Scientist: How does an antibody grip a surface where acidic and basic side chains crowd around a few hydrophobic ones? That is the problem at this site on a WYL domain-containing protein.

The target is: MNVYEALAEMRRLSEEDRSFSFSFMSYNPTKGTSDGIVYVRRGVLRHRETKEHNKNADLIEGYTDLETGEPRRFYQPLLMTFNGQKLILV

The starting Fv is: VH: EVQLVQSGAEVKKPGSSVKVSCKASGGTFSKYSISWVRQAPGQGLEWMGGILPIYGETNYAQKFQGRVTITADESTSTAYMELSSLRSEDTAVYYCARSREGSTMPSAISWGQGTLVTVSS VL: NFMLTQPHSVSESPGKTVTISCTRSSGGGFGGNVYWYQQRPGSAPTTVIYRKDKRPSGVPDRFSGSIDSSSNSASLTISGLKTEDEADYYCQSLRFRREISVFGGGTKLTVL

This is the structural model for those sequences.
């Protein structure tokens, strides 16, 4: 499964209000740092409005962590696993 | 405990706009979404839309798409709802509410006191 | 988009138990995404149940919530009814992906 296929499935599950697990490499573009791999046990992707507020919106995915209730984001190319399956960047 | 205080009642003419404010105090503002809910006289609650301030993400009920604009100012911990092209059926009490639970306040679903908007010719 | 259907009114005697239903019009279930609000006449709503079955601080334990996924419905149960429970009750559900919220039509509870 490649990253694009995983993102499509994550979006499909999110439309059904179904959670999933995933992991990604964290990245702070302002500082150029990472806090390592983030593991999300139960997550759901949020709906995205238009791109008028964020020029990099196509690279960023918003999710809600259902364990904490907190809204978070990740960079799509940094997605590593989905439901326990390792992903390849196509 | 989060408290939500809204701006005062307004009387408006058809075709005009209204902007209602909702100031949050106590707790973190940016990580919790603020929803706007209205209630016409003798009617039920109707969700209009909401904003997640930390990312500026907005969502609107289809009925209000194109007429409602929801904004937030993190520096003042205040959310705003602007409804344009007012009609008499827009006469209602408008509530702000914190509709998303966060990790710091797991029981905190809070409601503002309501703002009466009257649209009369 | 989906709708939430509630009975228009329910009534029961003090000390008894009442259940108010909330049925979602489309499949997919509630996913634990159910909130219940109490509104007394002339007052703003208050939250009595969040995330299916949780009570905010200060809400008596005689208020409980549940979901029946087989009938795609949620329920608010109030045991040991008191006259102060007489109010309108609304259910609400959210779509996390869309962050869209829908309210039920409301149920007037009369305590006779």
């Amino acid at each position: 499964m490649n990253v694009y296929e995983a993102l499509a499935e994550m979006r499909r599950l999110s439309e059904e209000d179904r959670s999933f697990s995933f992991s990604f490499m964290s990245y702070n573009p302002t500082k150029g740092t990472s806090d390592g791999i983030v593991y999300v046990r139960r997550g759901v992707l949020r709906h995205r409005e238009t791109k008028e507020h964020n020029k990099n919106a196509d690279l960023i995915e918003g999710y809600t962590d259902l364990e904490t209730g907190e809204p978070r984001r990740f960079y799509q190319p940094l997605l590593m696993t989905f439901n326990g399956q390792k992903l390849i960047l196509v | 405990e989060v408290q939500l205080v809204q701006s005062g009642a307004e009387v408006k003419k058809p075709g005009s706009s209204v902007k209602v404010s909702c100031k949050a105090s106590g707790g973190t503002f940016s990580k919790y979404s603020i929803s706007w809910v209205r209630q016409a006289p003798g009617q039920g609650l109707e969700w209009m839309g909401g904003i997640l301030p930390i990312y500026g993400e907005t969502n609107y009920a289809q009925k209000f798409q194109g007429r409602v604009t929801i904004t937030a100012d993190e520096s003042t911990s205040t959310a705003y709802m602007e409804l344009s092209s007012l009609r008499s059926e827009d006469t209602a009490v408008y509530y702000c509410a914190r509709s998303r639970e966060g990790s710091t306040m797991p029981s905190a679903i809070s409601w503002g006191q309501g703002t009466l908007v009257t649209v009369s010719s | 988009n989906f709708m939430l259907t509630q009975p228009h009114s329910v009534s029961e005697s003090p000390g008894k138990t009442v259940t108010i239903s909330c049925t979602r019009s489309s499949g997919g279930g509630f996913g634990g995404n159910v909130y219940w609000y109490q509104q007394r006449p002339g007052s703003a709503p208050t939250t009595v149940i969040y995330r299916k079955d949780k009570r905010p601080s200060g809400v008596p334990d005689r208020f409980s919530g549940s979901i029946d996924s087989s009938s795609n419905s949620a329920s608010l149960t109030i045991s040991g009814l008191k006259t102060e429970d007489e109010a309108d009750y609304y259910c609400q559900s959210l779509r996390f992906r869309r962050e869209i919220s829908v309210f039920g039509g409301g149920t007037k509870l009369t305590v006779l």

Colleague: The structures and binding effects are all model predictions, so experiments might show something different. H: and L: mark the binder's heavy and light chains, each numbered sequentially, and target residues have no prefix. Each candidate is compared with its parent, the best design so far.

Scientist: Does H:Lys31 to Leu, in CDR-H1, leave binding better or worse?

Colleague: Worse, by prediction. The lysine forms a salt bridge with Glu70, which leucine cannot replace, and that probably explains the loss. The candidate has no reliable pose.

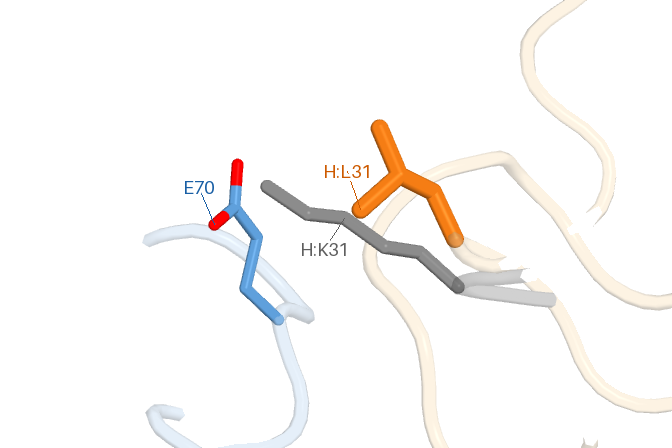
H:Lys31 to Leu overlaid on the parent's pose near Glu70, with the old side chain gray, the new one orange and target residues blue. These views use one predicted model apiece and draw its polar contacts as dashes; the text follows the consensus of the predictions, so the two can differ.

Scientist: What verdict would you give L:Arg97 to Tyr, in CDR-L3?

Colleague: Favourable; predicted binding goes up, and this becomes the parent. Arginine makes a salt bridge with Glu15 and backbone hydrogen bonds with Arg46 and His47. Tyrosine gives these up but still lies against Ser14, Glu15 and Arg46, adding Arg11 and Leu45. A neutral ring may fit better than another positive charge beside the target's arginines.

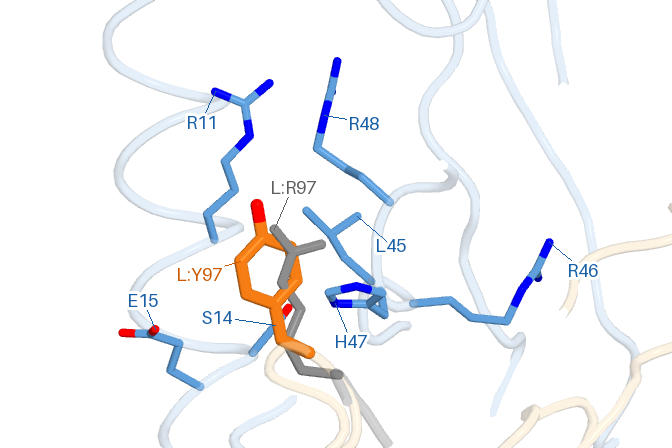
L:Arg97 to Tyr among Arg11, Ser14, Glu15, Leu45 and Arg46.

Scientist: Which direction does binding move with H:Ile54 to Leu, L:Arg95 to Gly and L:Tyr97 to Val?

Colleague: Sharply downward in the model, with no dependable pose. H:Ile54 only grazes Pro71, as L:Arg95 does Glu15, so I suspect the loss of the tyrosine's broad packing, though the effects cannot be separated.

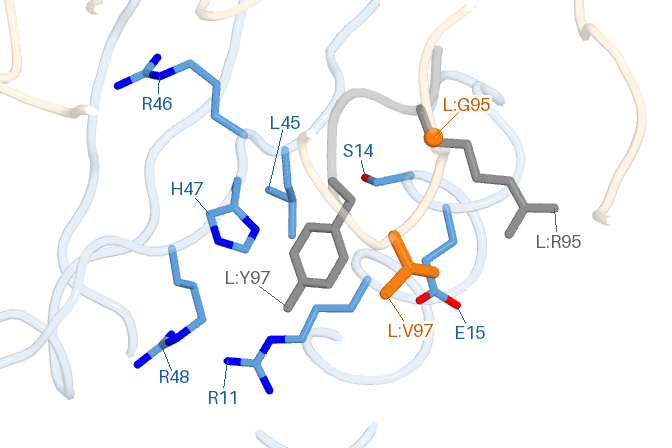
L:Tyr97 to Val and L:Arg95 to Gly, overlaid on the parent's pose near Glu15, Leu45 and Arg46.

Scientist: Is H:Thr104 to Met with L:Gly31 to Leu likely to hurt the interaction?

Colleague: No, predicted binding stays about the same, so the parent stands. Neither original residue has a stable contact. In a shifted pose, the CDR-H3 methionine meets Pro71 and forms a backbone hydrogen bond with Gly69. The CDR-L1 leucine meets Asp17 and Leu66, and its backbone bonds to Arg42. Losses elsewhere, including H:Tyr55 against Arg72, may offset these gains.

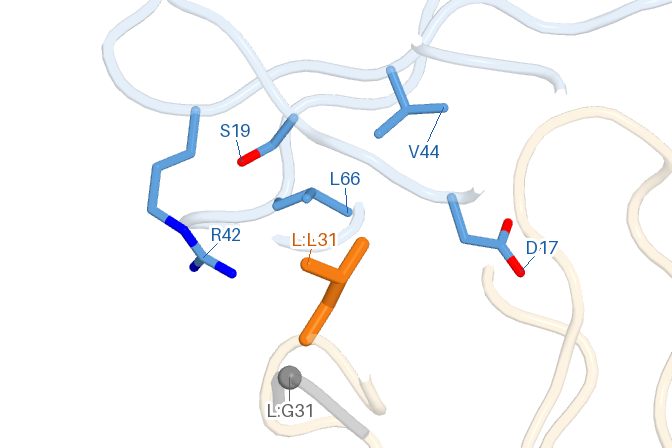
L:Gly31 to Leu near Asp17, Arg42 and Leu66, with the parent overlaid on the new pose.

Scientist: What's the likely effect of H:Met105 to Ile, L:Gly31 to Leu and L:Phe96 to Tyr?

Colleague: A predicted gain, and all three carry forward. The phenylalanine only skims the target, whereas tyrosine, with the pose shifted, rests on Val44, Thr64 and Leu66. L:Leu31 adds packing against Asp17 and Leu66, while neither residue at H:105 holds a contact. Covering the hydrophobic patch plausibly helps, but no single mutation can take the credit.

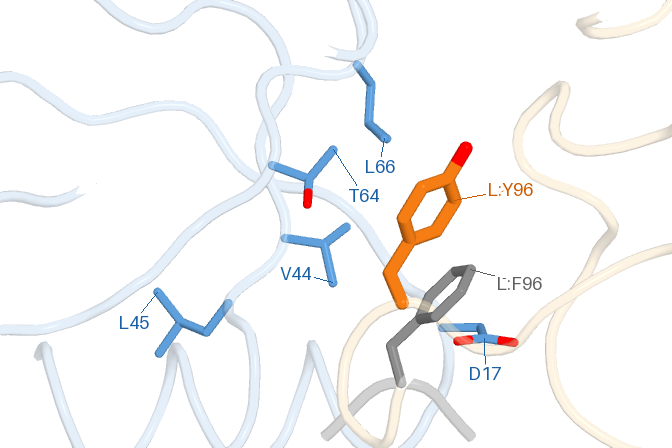
L:Phe96 to Tyr beside Val44, Thr64 and Leu66.

Scientist: Does H:Thr104 to Met alone impair binding of this parent?

Colleague: No, it improves predicted binding and is kept. Neither side chain touches the target consistently, so direct contacts don't explain the gain. Elsewhere, the L:Leu31 backbone gains a hydrogen bond to Arg42, and L:Arg95 loses a salt bridge with Glu15.

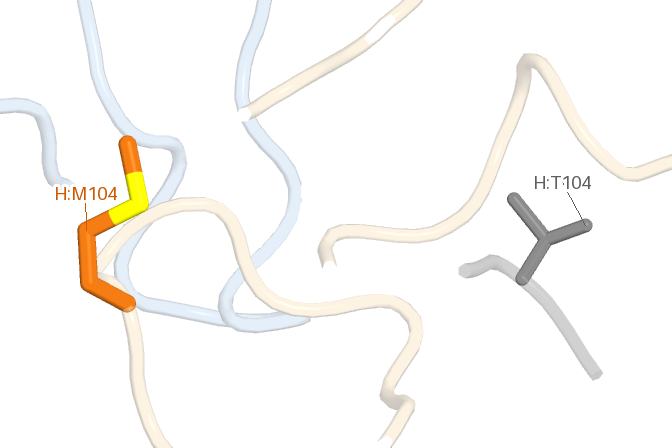
H:Thr104 to Met, with the parent overlaid on the new pose.

Scientist: Tell me whether L:Gly27 to Phe with L:Arg51 to His binds better or worse than the parent.

Colleague: Far worse, as modelled. The CDR-L2 arginine lies against Thr68 and hydrogen-bonds to its backbone, while histidine merely brushes Leu66. The phenylalanine finds Glu16, where glycine had only faint contact with Asp17, but that apparently fails to compensate.

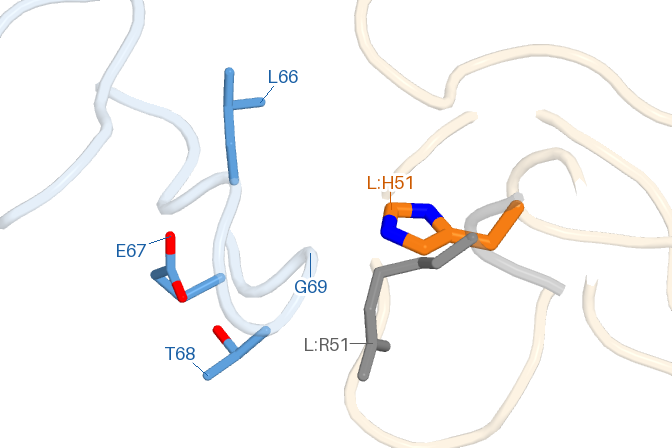
L:Arg51 to His near Leu66, Glu67, Thr68 and Gly69.

Scientist: What is your verdict on L:Leu31 to Ser, L:Tyr96 to His and L:Tyr97 to Ser?

Colleague: Very unfavourable; computed binding drops steeply. The parent's residues cover Val44, Leu45 and Leu66 between them. Smaller, more polar replacements presumably cannot, although the candidate's placement is too uncertain to show it.

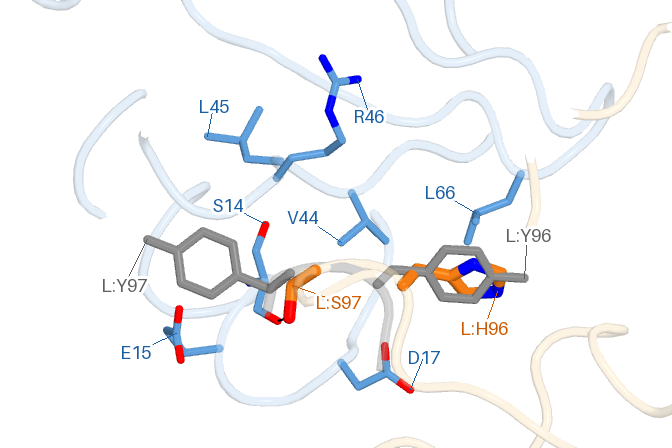
L:Tyr97 to Ser and L:Tyr96 to His near Val44, Leu45 and Leu66.

Scientist: Which way does binding go with L:Tyr96 to Leu and L:Tyr97 to Asp?

Colleague: A long way down, the model predicts, and no convincing pose emerges. Both rings that lie along the target's strands are gone, and aspartate could also be repelled by Glu15.

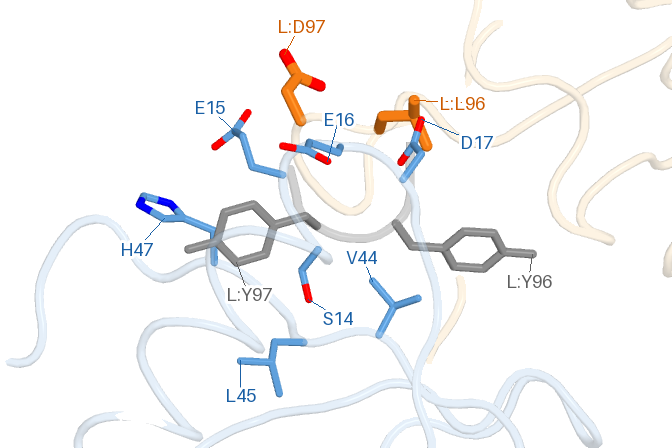
L:Tyr97 to Asp and L:Tyr96 to Leu, overlaid on the parent's pose near Glu15, Val44 and Leu45.

Scientist: Are L:Leu31 to Gly, L:Arg95 to Asp and L:Tyr97 to Ser likely to hurt?

Colleague: Yes, the expected damage is large, and the binder cannot be placed with confidence. L:Arg95 pairs with Asp17, so reversing its charge would set acid against acid. The other mutations remove packing against Leu66 and Leu45, and any of the three could contribute.

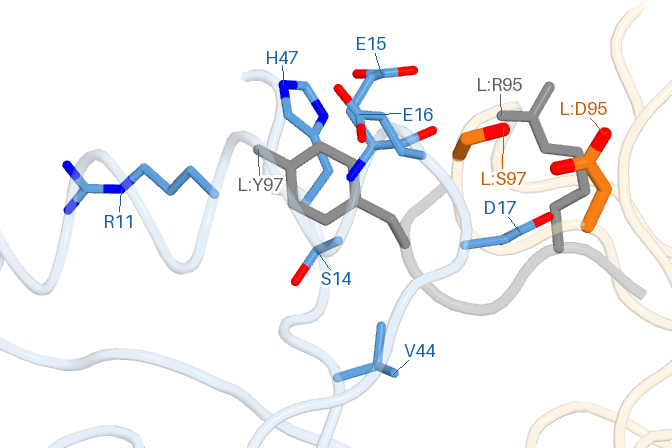
L:Tyr97 to Ser and L:Arg95 to Asp, overlaid on the parent's pose near Ser14, Glu15 and Asp17.

Scientist: What should I expect from L:Arg51 to Leu by itself?

Colleague: A large predicted loss. Leucine cannot donate a side-chain hydrogen bond to the Thr68 backbone and finds no lasting contact. Hydrogen bonds to Arg42 and Arg73 also disappear, suggesting that the arginine steadies the wider interface.

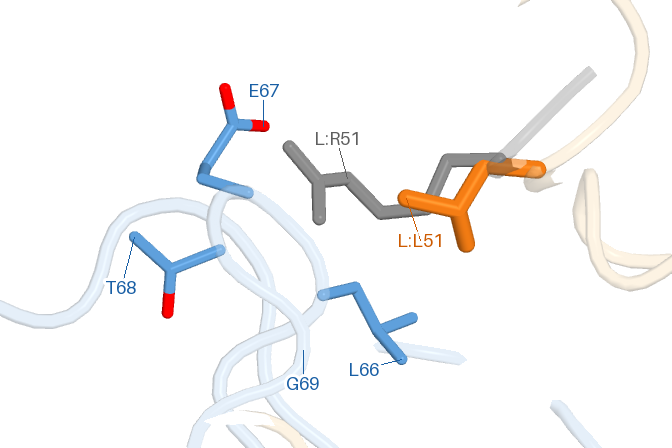
L:Arg51 to Leu beside Leu66, Glu67 and Thr68.

Scientist: Does H:Met104 to Glu with L:Tyr97 to Phe impair binding?

Colleague: Yes, modelled binding is impaired. Phenylalanine preserves the tyrosine's contacts and H:104 still has no stable partner, so contacts at these positions offer no explanation. Hydrogen bonds from L:Leu31 to Arg42 and L:Arg98 to His47 are lost, but either mutation might be responsible.

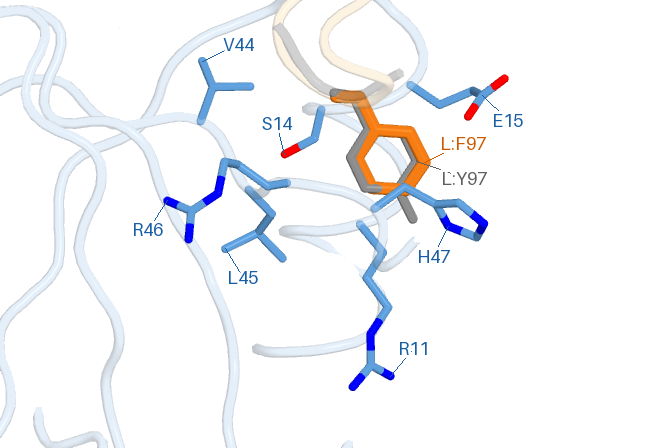
L:Tyr97 to Phe among Ser14, Glu15, Leu45, Arg46 and His47.

Scientist: Is binding better or worse with L:Arg51 to Tyr?

Colleague: Much worse, by prediction. Tyrosine hydrogen-bonds to the Leu66 backbone, but the hold on Thr68 goes, again with the bonds to Arg42 and Arg73. A donor alone seems insufficient; arginine's reach and positive charge may both suit this acidic loop.

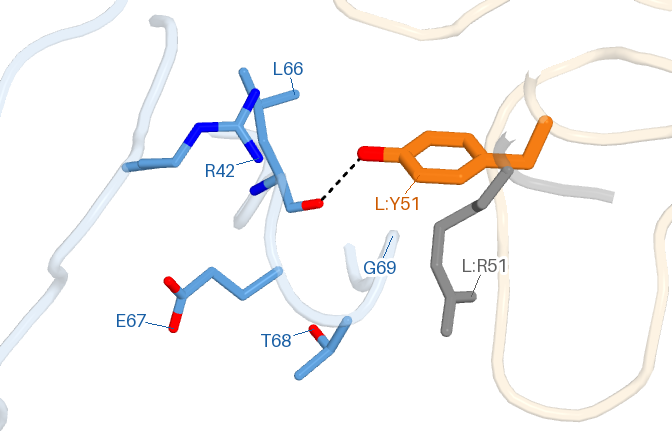
L:Arg51 to Tyr near Arg42, Leu66 and Thr68.

Scientist: How would you judge H:Glu101 to Ala with H:Ser103 to Glu, both in CDR-H3?

Colleague: Unfavourable; predicted binding goes down. Alanine loses the glutamate's packing against Gly69. The new glutamate, replacing a serine with no regular contact, only grazes Thr68, Gly69 and Pro71, which looks like a poor exchange.

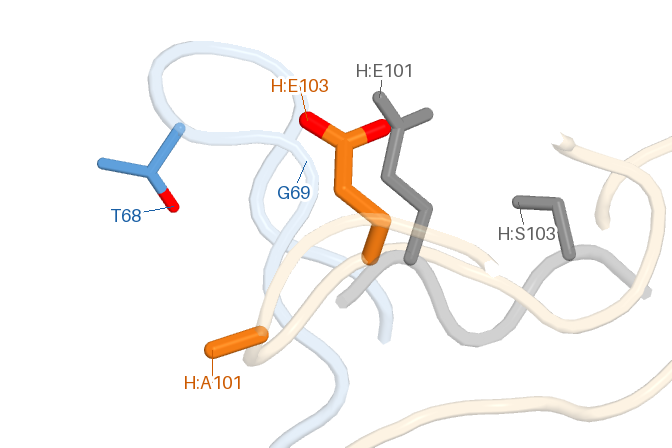
H:Glu101 to Ala and H:Ser103 to Glu near Thr68 and Gly69, with the parent overlaid on the new pose.

Scientist: Where does binding move with L:Gly28 to Met, L:Leu31 to Phe and L:Tyr97 to Ala?

Colleague: Steeply downward in the prediction. Alanine keeps Ser14 and the backbone hydrogen bond with His47 but loses the ring's other packing. Phenylalanine gives up the leucine's contacts with Asp17, Arg42 and Leu66. Methionine's new packing against Glu16 and Asp17 apparently cannot make up the difference.

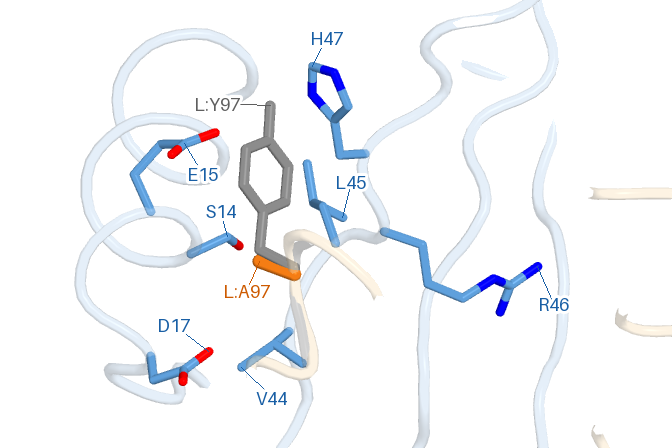
L:Tyr97 to Ala near Ser14, Leu45, Arg46 and His47.

Scientist: Would H:Tyr55 to Trp, L:Tyr96 to Thr and L:Arg98 to Lys hurt the interaction?

Colleague: Yes, severely, according to the model. The CDR-H2 tryptophan adds Arg46 and Pro71 but loses a backbone hydrogen bond to Arg73. Threonine no longer reaches Leu66, and lysine stays against His47 without arginine's hydrogen bond there or its salt bridge with Glu15. The blame cannot be assigned to one change.

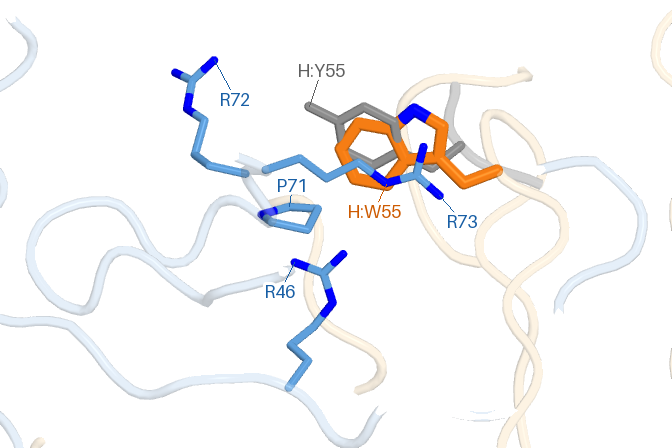
H:Tyr55 to Trp among Arg46, Pro71, Arg72 and Arg73.

Scientist: What's the likely effect of L:Arg95 to His with L:Arg98 to Tyr?

Colleague: A gain in predicted binding, and both are kept. Histidine retains the hydrogen bond to the Glu15 backbone and lies against Glu15 and Asp17, while tyrosine rests on His47. The L:Tyr96 backbone gains a bond to Asp17. The arginines' salt bridges vanish, so fit may matter more than charge pairing here.

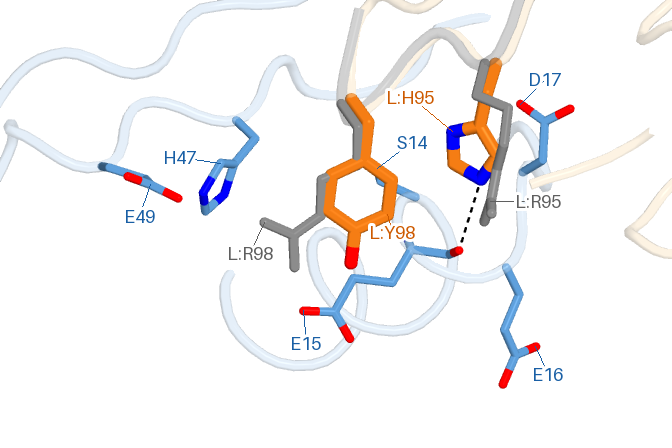
L:Arg95 to His and L:Arg98 to Tyr near Glu15, Asp17 and His47.

Scientist: Which design is best overall?

Colleague: That last candidate, which is predicted to bind far better than the start, with moderate confidence in its interface. It carries H:Met104, H:Ile105, L:Leu31, L:His95, L:Tyr96, L:Tyr97 and L:Tyr98.

Its sequence is: VH: EVQLVQSGAEVKKPGSSVKVSCKASGGTFSKYSISWVRQAPGQGLEWMGGILPIYGETNYAQKFQGRVTITADESTSTAYMELSSLRSEDTAVYYCARSREGSMIPSAISWGQGTLVTVSS VL: NFMLTQPHSVSESPGKTVTISCTRSSGGGFLGNVYWYQQRPGSAPTTVIYRKDKRPSGVPDRFSGSIDSSSNSASLTISGLKTEDEADYYCQSLHYYYEISVFGGGTKLTVL

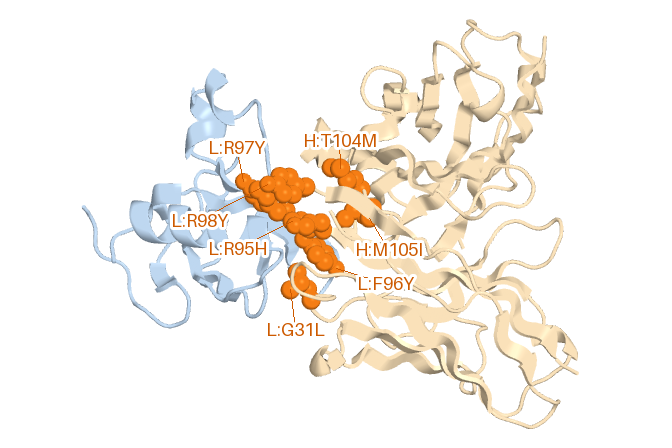
The final complex, with the target pale blue, the binder pale orange and side chains that differ from the start as orange spheres.

Scientist: So what does this target want from a binder?

Colleague: The predictions favour an aromatic CDR-L3. L:Tyr97 spans Ser14, Glu15 and Leu45 through His47, while L:Tyr96 covers Val44 and Thr64 and shares Leu66 with the aliphatic L:Leu31. Histidine and tyrosine at L:95 and L:98 together do better than arginines. At L:51, however, arginine against the Glu67 and Thr68 backbone is strongly preferred to leucine or tyrosine.

On the heavy chain, H:Glu57 pairs with Arg46 and Arg73, H:Leu52 meets Pro71, H:Tyr55 meets Arg73 and H:Glu101 meets Gly69, though none is tested alone. Methionine is favoured at H:104 for no clear structural reason.

The predictions argue against replacing L:Arg51, shrinking the rings at L:96 and L:97, or adding acidic residues near Glu15 and Asp17, though those last two warnings rest on combined mutations.